Fitting a helical minibinder to cyclic pyranopterin monophosphate synthase

A surface that mixes hydrophobic side chains, charged groups and exposed backbone poses a chemical problem: a binder must cover the nonpolar parts while replacing the hydrogen bonds that the polar parts made with water. The site studied here, on bacterial cyclic pyranopterin monophosphate synthase, presented this mixture across helices, strands and loops. All structures and changes in binding described here were predicted by computation, and none was measured.

The target sequence was: MSNKLTHLDNQGHAHMVDVSDKDMTKRTARAQAIIEMKADTLVKIIEGGLPKGDVLATARIAGIQAAKKTSDLIPLCHPLMLTKVSVDITVLSETQIQVLCSCSLKGKTGVEMEALTGASVAALTLYDMCKAVDKGMVIKNVSLLEKQGGKSGDWLATEYKTD

The starting minibinder, 91 residues long, was: GKKFLTVDEMRQLVRNAQYQMIAVVRAARKKGVDLKKLLEKIDKLIKIVKEAIKIFKKSRNKRFSKQVRERIRAWMRFLERARKRVKKRMQ

Backbone model:
Amino acid sequence: MSNKLTHLDNQGHAHMVDVSDKDMTKRTARAQAIIEMKADTLVKIIEGGLPKGDVLATARIAGIQAAKKTSDLIPLCHPLMLTKVSVDITVLSETQIQVLCSCSLKGKTGVEMEALTGASVAALTLYDMCKAVDKGMVIKNVSLLEKQGGKSGDWLATEYKTD
Amino acid sequence: GKKFLTVDEMRQLVRNAQYQMIAVVRAARKKGVDLKKLLEKIDKLIKIVKEAIKIFKKSRNKRFSKQVRERIRAWMRFLERARKRVKKRMQ
Repeated sequence: MSNKLTHLDNQGHAHMVDVSDKDMTKRTARAQAIIEMKADTLVKIIEGGLPKGDVLATARIAGIQAAKKTSDLIPLCHPLMLTKVSVDITVLSETQIQVLCSCSLKGKTGVEMEALTGASVAALTLYDMCKAVDKGMVIKNVSLLEKQGGKSGDWLATEYKTD
Repeated sequence: GKKFLTVDEMRQLVRNAQYQMIAVVRAARKKGVDLKKLLEKIDKLIKIVKEAIKIFKKSRNKRFSKQVRERIRAWMRFLERARKRVKKRMQ
């Protein structure tokens, strides 16, 4: 049984976790953001015709850049040299879009925060580019879907688990 | 090999089909497009999407299969809208 808060020092203050003794291993993570909108807004995203141009391409690029800059945004994250970042934007339903951010590196710490940040910023970019036609868009779910590697091993969100 | 797709393989299939569908749906709104060729592409994509649902019905992950069916329903509506638009423009 462990009640360990690794981002706190002996005095209970925030600190970056020391990873100097950890092995260099392959680490991957995939995160999502789900955005709810009016059906007509989703039609405009897919068919085109939004004032700010190709919203899908712009959101993908924004998410990729944000994943690379995660330590600038999340104070206790280590700066990481990601070897792969991808952002894919898919249709879930007539009113929902899913942003998927996948990150990989060979290193001493996981990339869950990079994947979550990439998905989040891509979703915010979609909102920004569509807000003239749908201010009511909602980013509903930002969550980790899977990770691989590290001492804690592999993890899958319940929706990805097989029997 | 296996007769069933992994979750990653299913995601790849869905993603590739979506990119093709977006391109075709956007082309249906453009001037100067060969409407007959575009209709053929739309009909091919509709067939691919229907075949994908058959593959996903065999999936052992029933939650994933439901998610794919909801996506396919949305995509079929976009493709049907595009098909209707192209047919009207051919009149």

The binder faced the target with its first and third helices. Each candidate carried one or more mutations in the binder and was compared with the parent sequence, meaning the best design up to that point.

Binding was evaluated for Arg60Val/Arg77Asp, which was predicted to hurt it severely. In the parent, binder Arg60 lay in a loop and only grazed target Asp163, while Arg77 on the third helix formed a salt bridge with target Glu94. The candidate could not be placed reliably on the target. Repulsion between the new aspartate and that glutamate was a plausible cause, although neither mutation was tested alone.

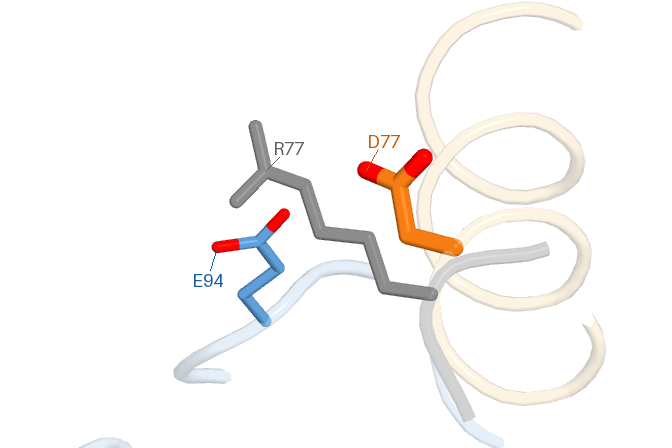
Arg77Asp overlaid on the parent pose near target Glu94, with the old side chain gray, the new one orange and the target residue blue. Dashes in these pictures mark polar contacts in a single prediction; a bond that most other predictions lack is treated as absent in the text.

With Tyr19Phe/Arg26Trp, binding was expected to fall far below that of the parent sequence. On the first helix, Tyr19 had hydrogen-bonded to target Asp88. Arg26 had bonded to the backbone of target Ile45 and Ile46, rested against Glu47 and paired with Asp54. No dependable model of the complex emerged. Phenylalanine lacks the hydroxyl and tryptophan lacks the charge, so two polar attachments were probably weakened together.

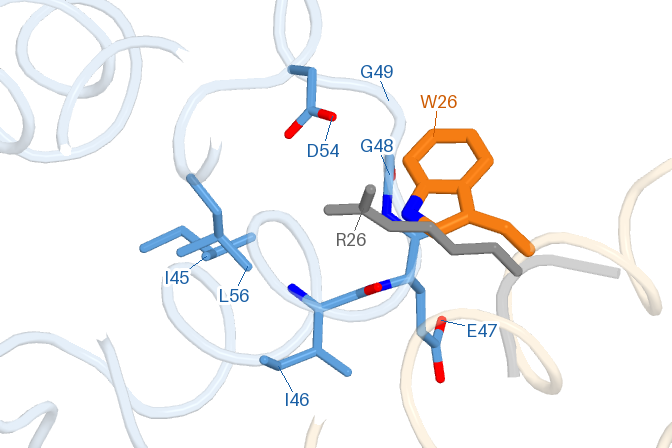
Arg26Trp overlaid on the parent pose, with target Ile45, Ile46, Glu47 and Asp54.

Engineering Arg26Lys into the binder was predicted to make it a much looser partner. Lysine kept the salt bridge to target Asp54 but lost the backbone hydrogen bonds and the contact with target Glu47, and the binder shifted. Positive charge alone was apparently insufficient. Arginine's broad guanidinium group can donate hydrogen bonds to several separated acceptors, which lysine's compact amine spans less easily.

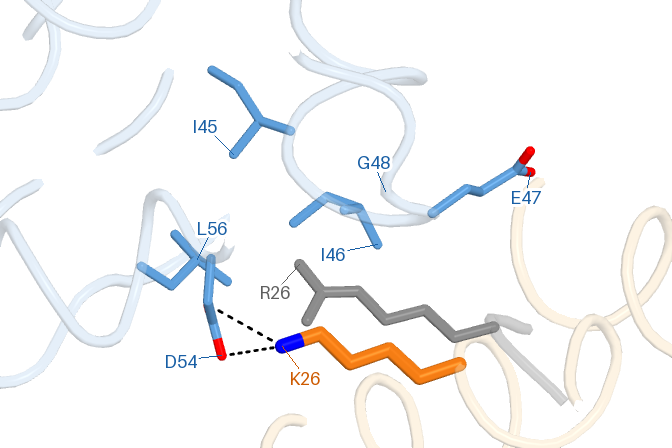
Arg26Lys beside target Ile45, Ile46, Glu47 and Asp54.

Val7Asn, placed in the parent sequence, seemed favorable to predicted binding. Valine, early in the first helix, had made no persistent contact, whereas asparagine hydrogen-bonded to the backbone of target Tyr160 and lay against Thr162. A small amide probably suited this polar stretch better than a hydrocarbon did. Contacts also changed farther away, with binder Gln18 gaining and Trp75 losing packing against target Val91. The mutation was carried forward.

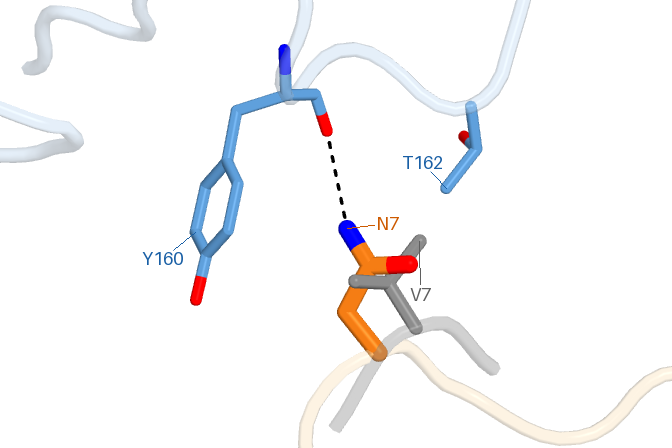
Val7Asn beside target Tyr160 and Thr162.

Arg11Lys/Met21Trp/Arg29Ala, all on the first helix, was computed to be detrimental to binding. Arg11 had paired with target Glu146 and hydrogen-bonded to Tyr160, but lysine merely leaned on target Thr162. Ala29 scarcely reached target Glu47, against which arginine had rested. Trp21 kept methionine's contact with target Ile46 and added Val91, yet the binder shifted and Asn7 lost its hydrogen bond. The extra hydrophobic contact apparently did not repay these losses.

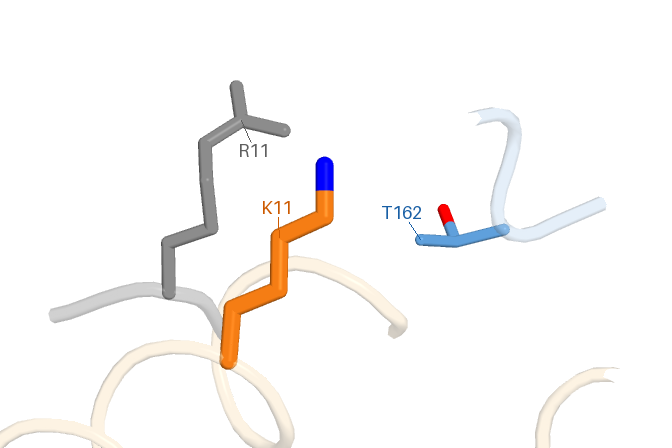
Arg11Lys near target Thr162, with the parent binder overlaid on the candidate's pose.

When Arg71Phe/Arg85His was evaluated, it helped modelled binding. Both positions lay on the third helix. Phe71 retained a backbone-to-backbone hydrogen bond with target Leu92 but shed arginine's other contacts, and His85 gave up a salt bridge to target Glu47. These local losses did not explain the gain. Elsewhere, Asn7 lost its hydrogen bond, but binder Val25 and Trp75 settled against target Ile46, and Trp75 also against target Val91, which may have contributed. Both mutations entered the parent sequence.

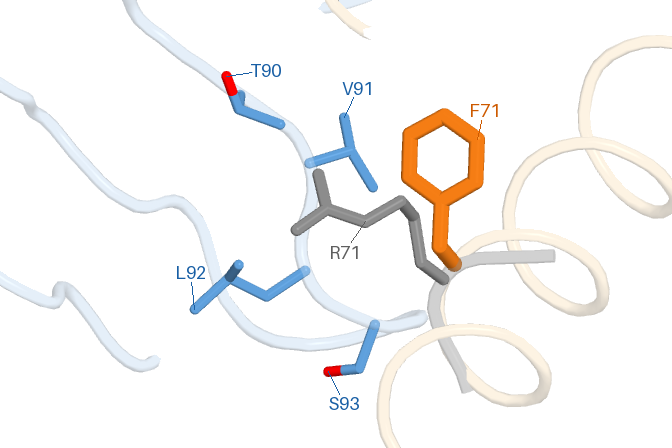
Arg71Phe beside target Thr90, Val91, Leu92 and Ser93.

Once Ala74Gly was introduced, binding was expected to decrease sharply. Alanine on the third helix had fitted against target Ser93 and Glu94, and without it no reliable bound arrangement was found. Glycine removes a methyl group and also makes a helix less stable, so either lost packing or a more flexible backbone could have been responsible.

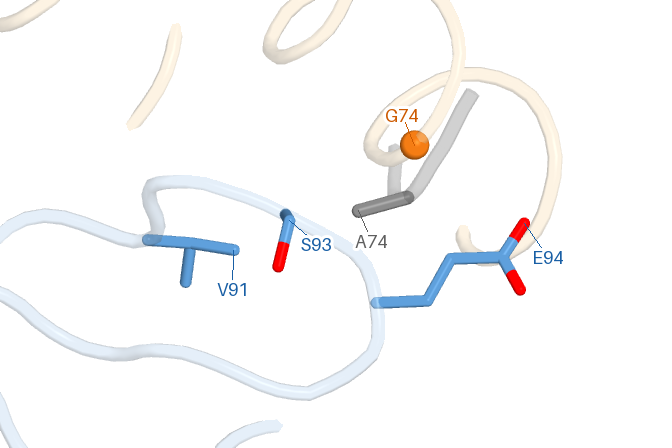
Ala74Gly beside target Val91, Ser93 and Glu94.

The target was predicted to find Arg15Gln/Ile22Leu/Arg29His a far looser partner. Along the parent's first helix, Arg15 and Arg29 had formed salt bridges with target Asp88 and Glu47, respectively, and Ile22 had touched target Ile46. The candidate's placement was too uncertain to assign contacts. Removing two positive charges opposite acidic residues was a possible cause, but the three effects could not be separated.

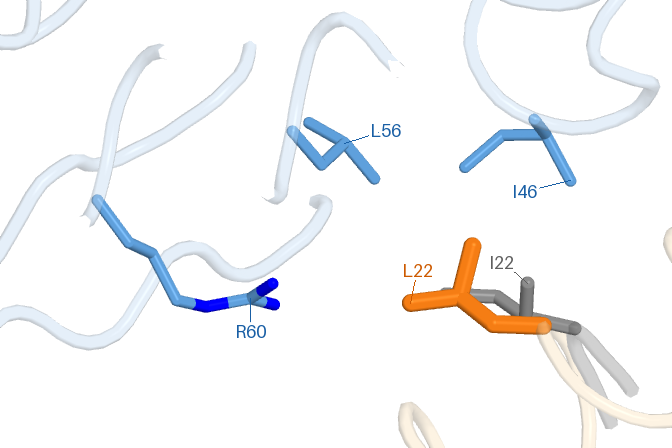
Ile22Leu beside target Ile46, Leu56 and Arg60.

In the parent sequence, Ile22Leu/Ile46Leu/Phe71Ile appeared favorable to computed binding. Leu22 kept the contact with target Ile46 and also reached Leu56, while Ile71 packed against target Leu92, where phenylalanine had offered only a backbone hydrogen bond. The binder's own residue 46, on the second helix, made no lasting target contact before or after. Better aliphatic packing was a reasonable explanation, and all three mutations were kept. The result also suggested that Leu22 had not been the main liability in the preceding candidate.

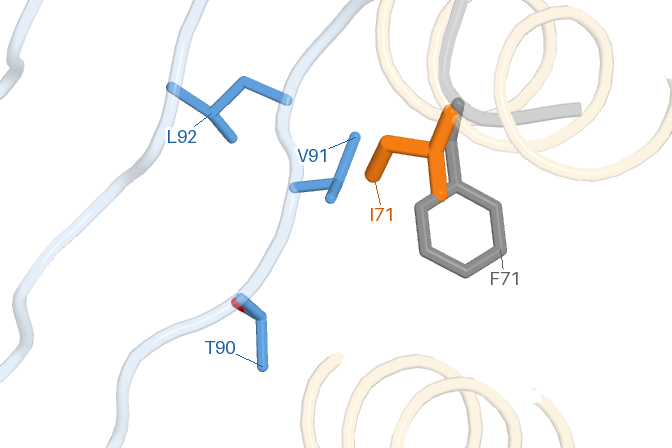
Phe71Ile beside target Thr90, Val91 and Leu92.

Arg26Asp/Asn61Asp was predicted to be highly detrimental relative to the parent sequence. Binder Asn61, in a loop, had only brushed target Asp163, whereas Arg26 had held the backbone of target Ile45 and Ile46 as well as the carboxylate of Asp54. No trustworthy pose resulted. Position 26 was the likelier cause, since aspartate cannot donate those hydrogen bonds and would bring negative charge toward an acidic patch.

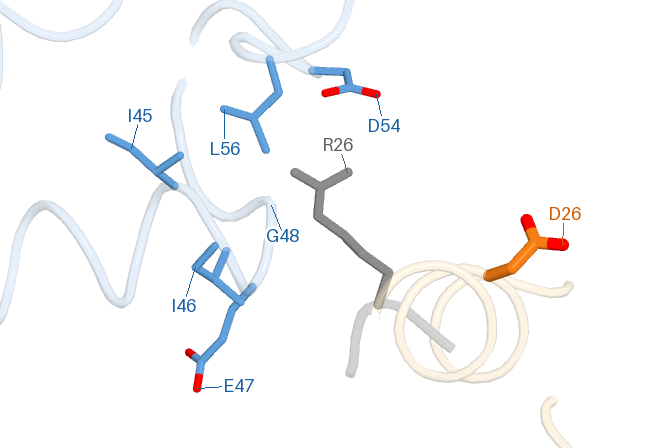
Arg26Asp overlaid on the parent pose, with target Ile45, Ile46, Glu47 and Asp54.

Evaluation of Gln18Asp/Arg26Tyr indicated a large loss of predicted binding. Gln18, on the first helix, had lain over target Thr90 and Val91 and hydrogen-bonded to the Val91 backbone. The candidate found no well-defined position. Aspartate was probably a poor substitute for the longer, neutral amide, and tyrosine could not supply arginine's salt bridge. Given the sensitivity of position 26, the result said little about position 18 alone.

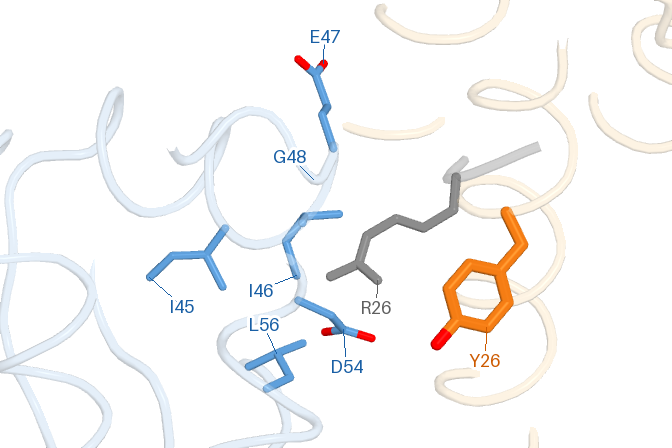
Arg26Tyr overlaid on the parent pose, with target Ile45, Ile46, Glu47 and Asp54.

For Tyr19Phe/Arg60Asn/Phe78Ser, binding was expected to drop steeply. Phe78, on the third helix, had covered target Leu42, Val43, Ile46 and Val91, whereas serine only skimmed target Ile46 and Glu47. Phe19 lost tyrosine's contacts with target Asp88 and Thr90, and the binder moved. Binder position 60 had no stable contact in either form. Uncovering the hydrophobic patch and deleting the tyrosine hydroxyl could both have mattered.

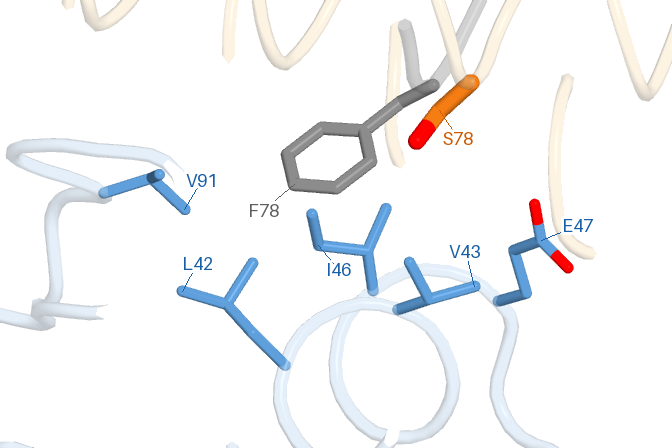
Phe78Ser beside target Leu42, Val43, Ile46, Glu47 and Val91.

Building Val25Lys into the binder was expected to give the target a much looser partner. Valine on the first helix had sat against target Ile46 and Glu47, and the candidate yielded no convincing complex. Although the nearby glutamate might seem to invite a lysine, the position probably needed a compact nonpolar group. A long, charged side chain can crowd a close interface and is costly to remove from water.

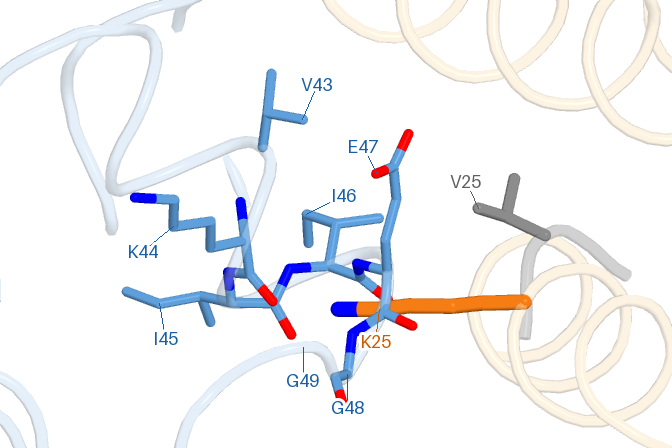
Val25Lys overlaid on the parent pose, with target residues Val43 through Gly49.

Arg15Lys/Gln18Asn seemed unfavorable to modelled binding. Arg15 had spread across target Asp88, Thr90 and Leu100, while lysine contacted only Asp88, albeit with a salt bridge. Asn18 hydrogen-bonded to the backbone of target Ile89 and Val91 but lost glutamine's packing against Val91. Thus two conservative mutations added polar interactions and still fared worse, perhaps because the smaller side chains covered less of the target's strands.

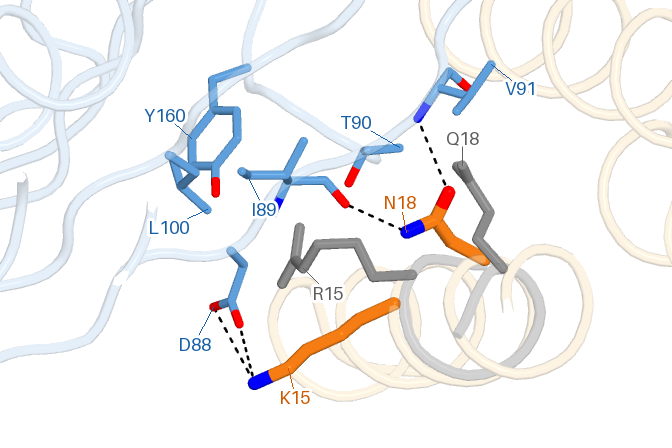
Arg15Lys/Gln18Asn beside target Asp88, Ile89, Thr90, Val91 and Leu100.

Arg15Met was predicted to be neutral for binding, and the parent sequence was retained. Methionine still lay against target Asp88 and Thr90. It lost the contact with target Leu100 but also removed a positive charge close to target Arg30, and these effects may have offset each other. In this parent, position 15 apparently did not need a charge, provided a long side chain supplied the packing.

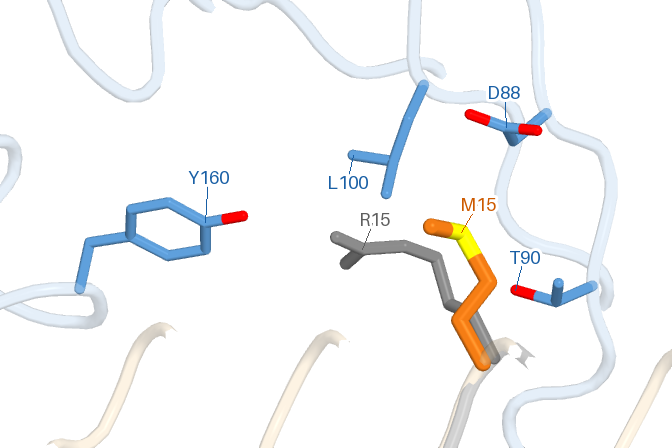
Arg15Met beside target Asp88, Thr90, Leu100 and Tyr160.

Binding was computed for Asn7Tyr/Glu70Trp/Arg81Leu, which neither helped nor hurt appreciably and was not adopted. Tyr7 and, on the third helix, Trp70 touched the same target residues as their predecessors, Thr162 and Ser93. Leu81 stayed against target Val43 but lost arginine's salt bridge to Glu47. These positions seemed tolerant, although a gain at one could have hidden a loss at another.

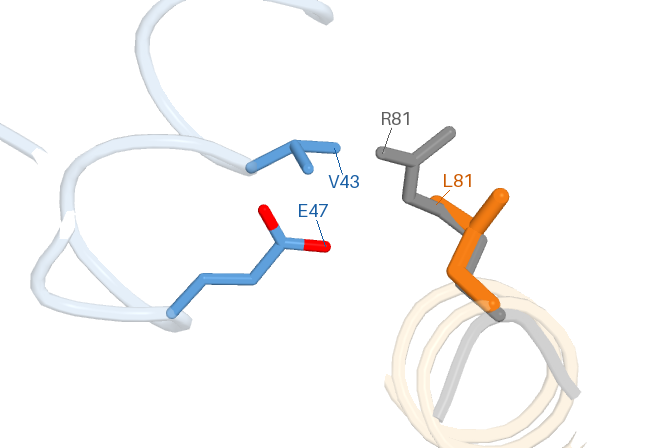
Arg81Leu beside target Val43 and Glu47.

With Arg11Tyr/Gln18Arg/Arg29Tyr, binding was expected to decrease greatly. Tyr11 rested on target Arg30 and Tyr160 without arginine's hydrogen bonds to the backbone of target Glu159 and Tyr160. Arg18 touched target Thr90 but no longer bonded to Val91, and Tyr29 replaced the salt bridge to target Glu47 with a hydrogen bond. Binder Asp8 also lost its pairing with target Arg30. All three new residues still met the target, which suggested that contact alone could not replace specific polar interactions.

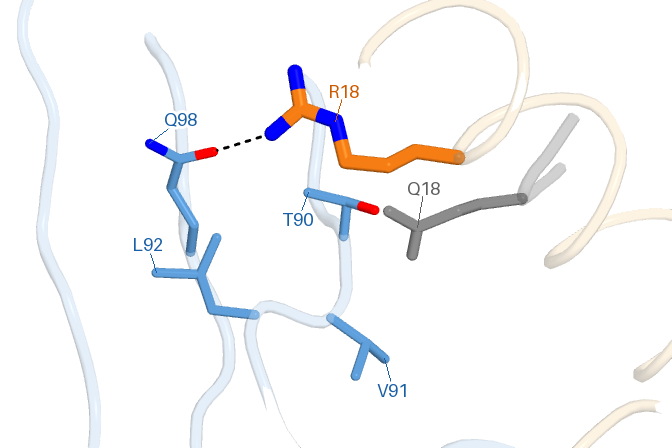
Gln18Arg beside target Thr90, Val91, Leu92 and Gln98.

The best design overall carried Val7Asn/Ile22Leu/Ile46Leu/Arg71Ile/Arg85His relative to the start. It was predicted to bind far better than the starting minibinder, and its interface was modelled with confidence.

Its sequence was: GKKFLTNDEMRQLVRNAQYQMLAVVRAARKKGVDLKKLLEKIDKLLKIVKEAIKIFKKSRNKRFSKQVREIIRAWMRFLERARKHVKKRMQ

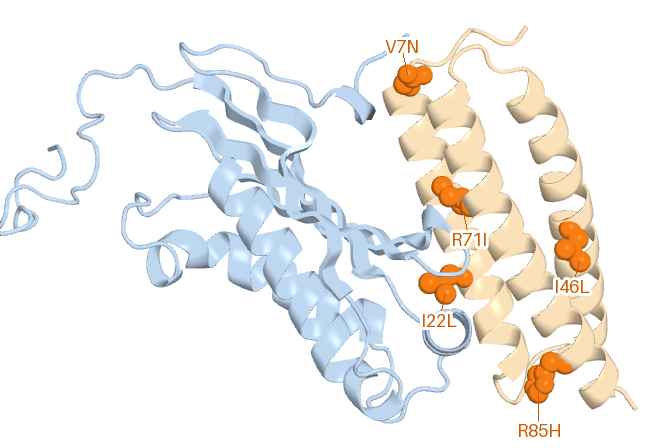
The whole final complex, with the target pale blue, the binder pale orange and the side chains that differ from the start as orange spheres.

Taken together, the predictions favored a hydrophobic center bordered by hydrogen bonds to the target's backbone and charges matched to its acids. The clearest evidence came from single mutations, which favored arginine at binder position 26, compact valine at 25, alanine over glycine at 74 and asparagine over valine at 7. Position 15 accepted either arginine or methionine.

Less directly, the combined mutations supported Phe78 over the target's hydrophobic patch, with aliphatic side chains at binder positions 22 and 71 against target Ile46, Leu56 and Leu92. They also supported keeping binder Arg11 and Gln18 for backbone hydrogen bonds, Tyr19 for target Asp88, and Arg29 and Arg77 for target Glu47 and Glu94. The predictions disfavored placing acids opposite the target's acids, shrinking or charging the hydrophobic center, and every tested replacement of binder Arg26, even lysine.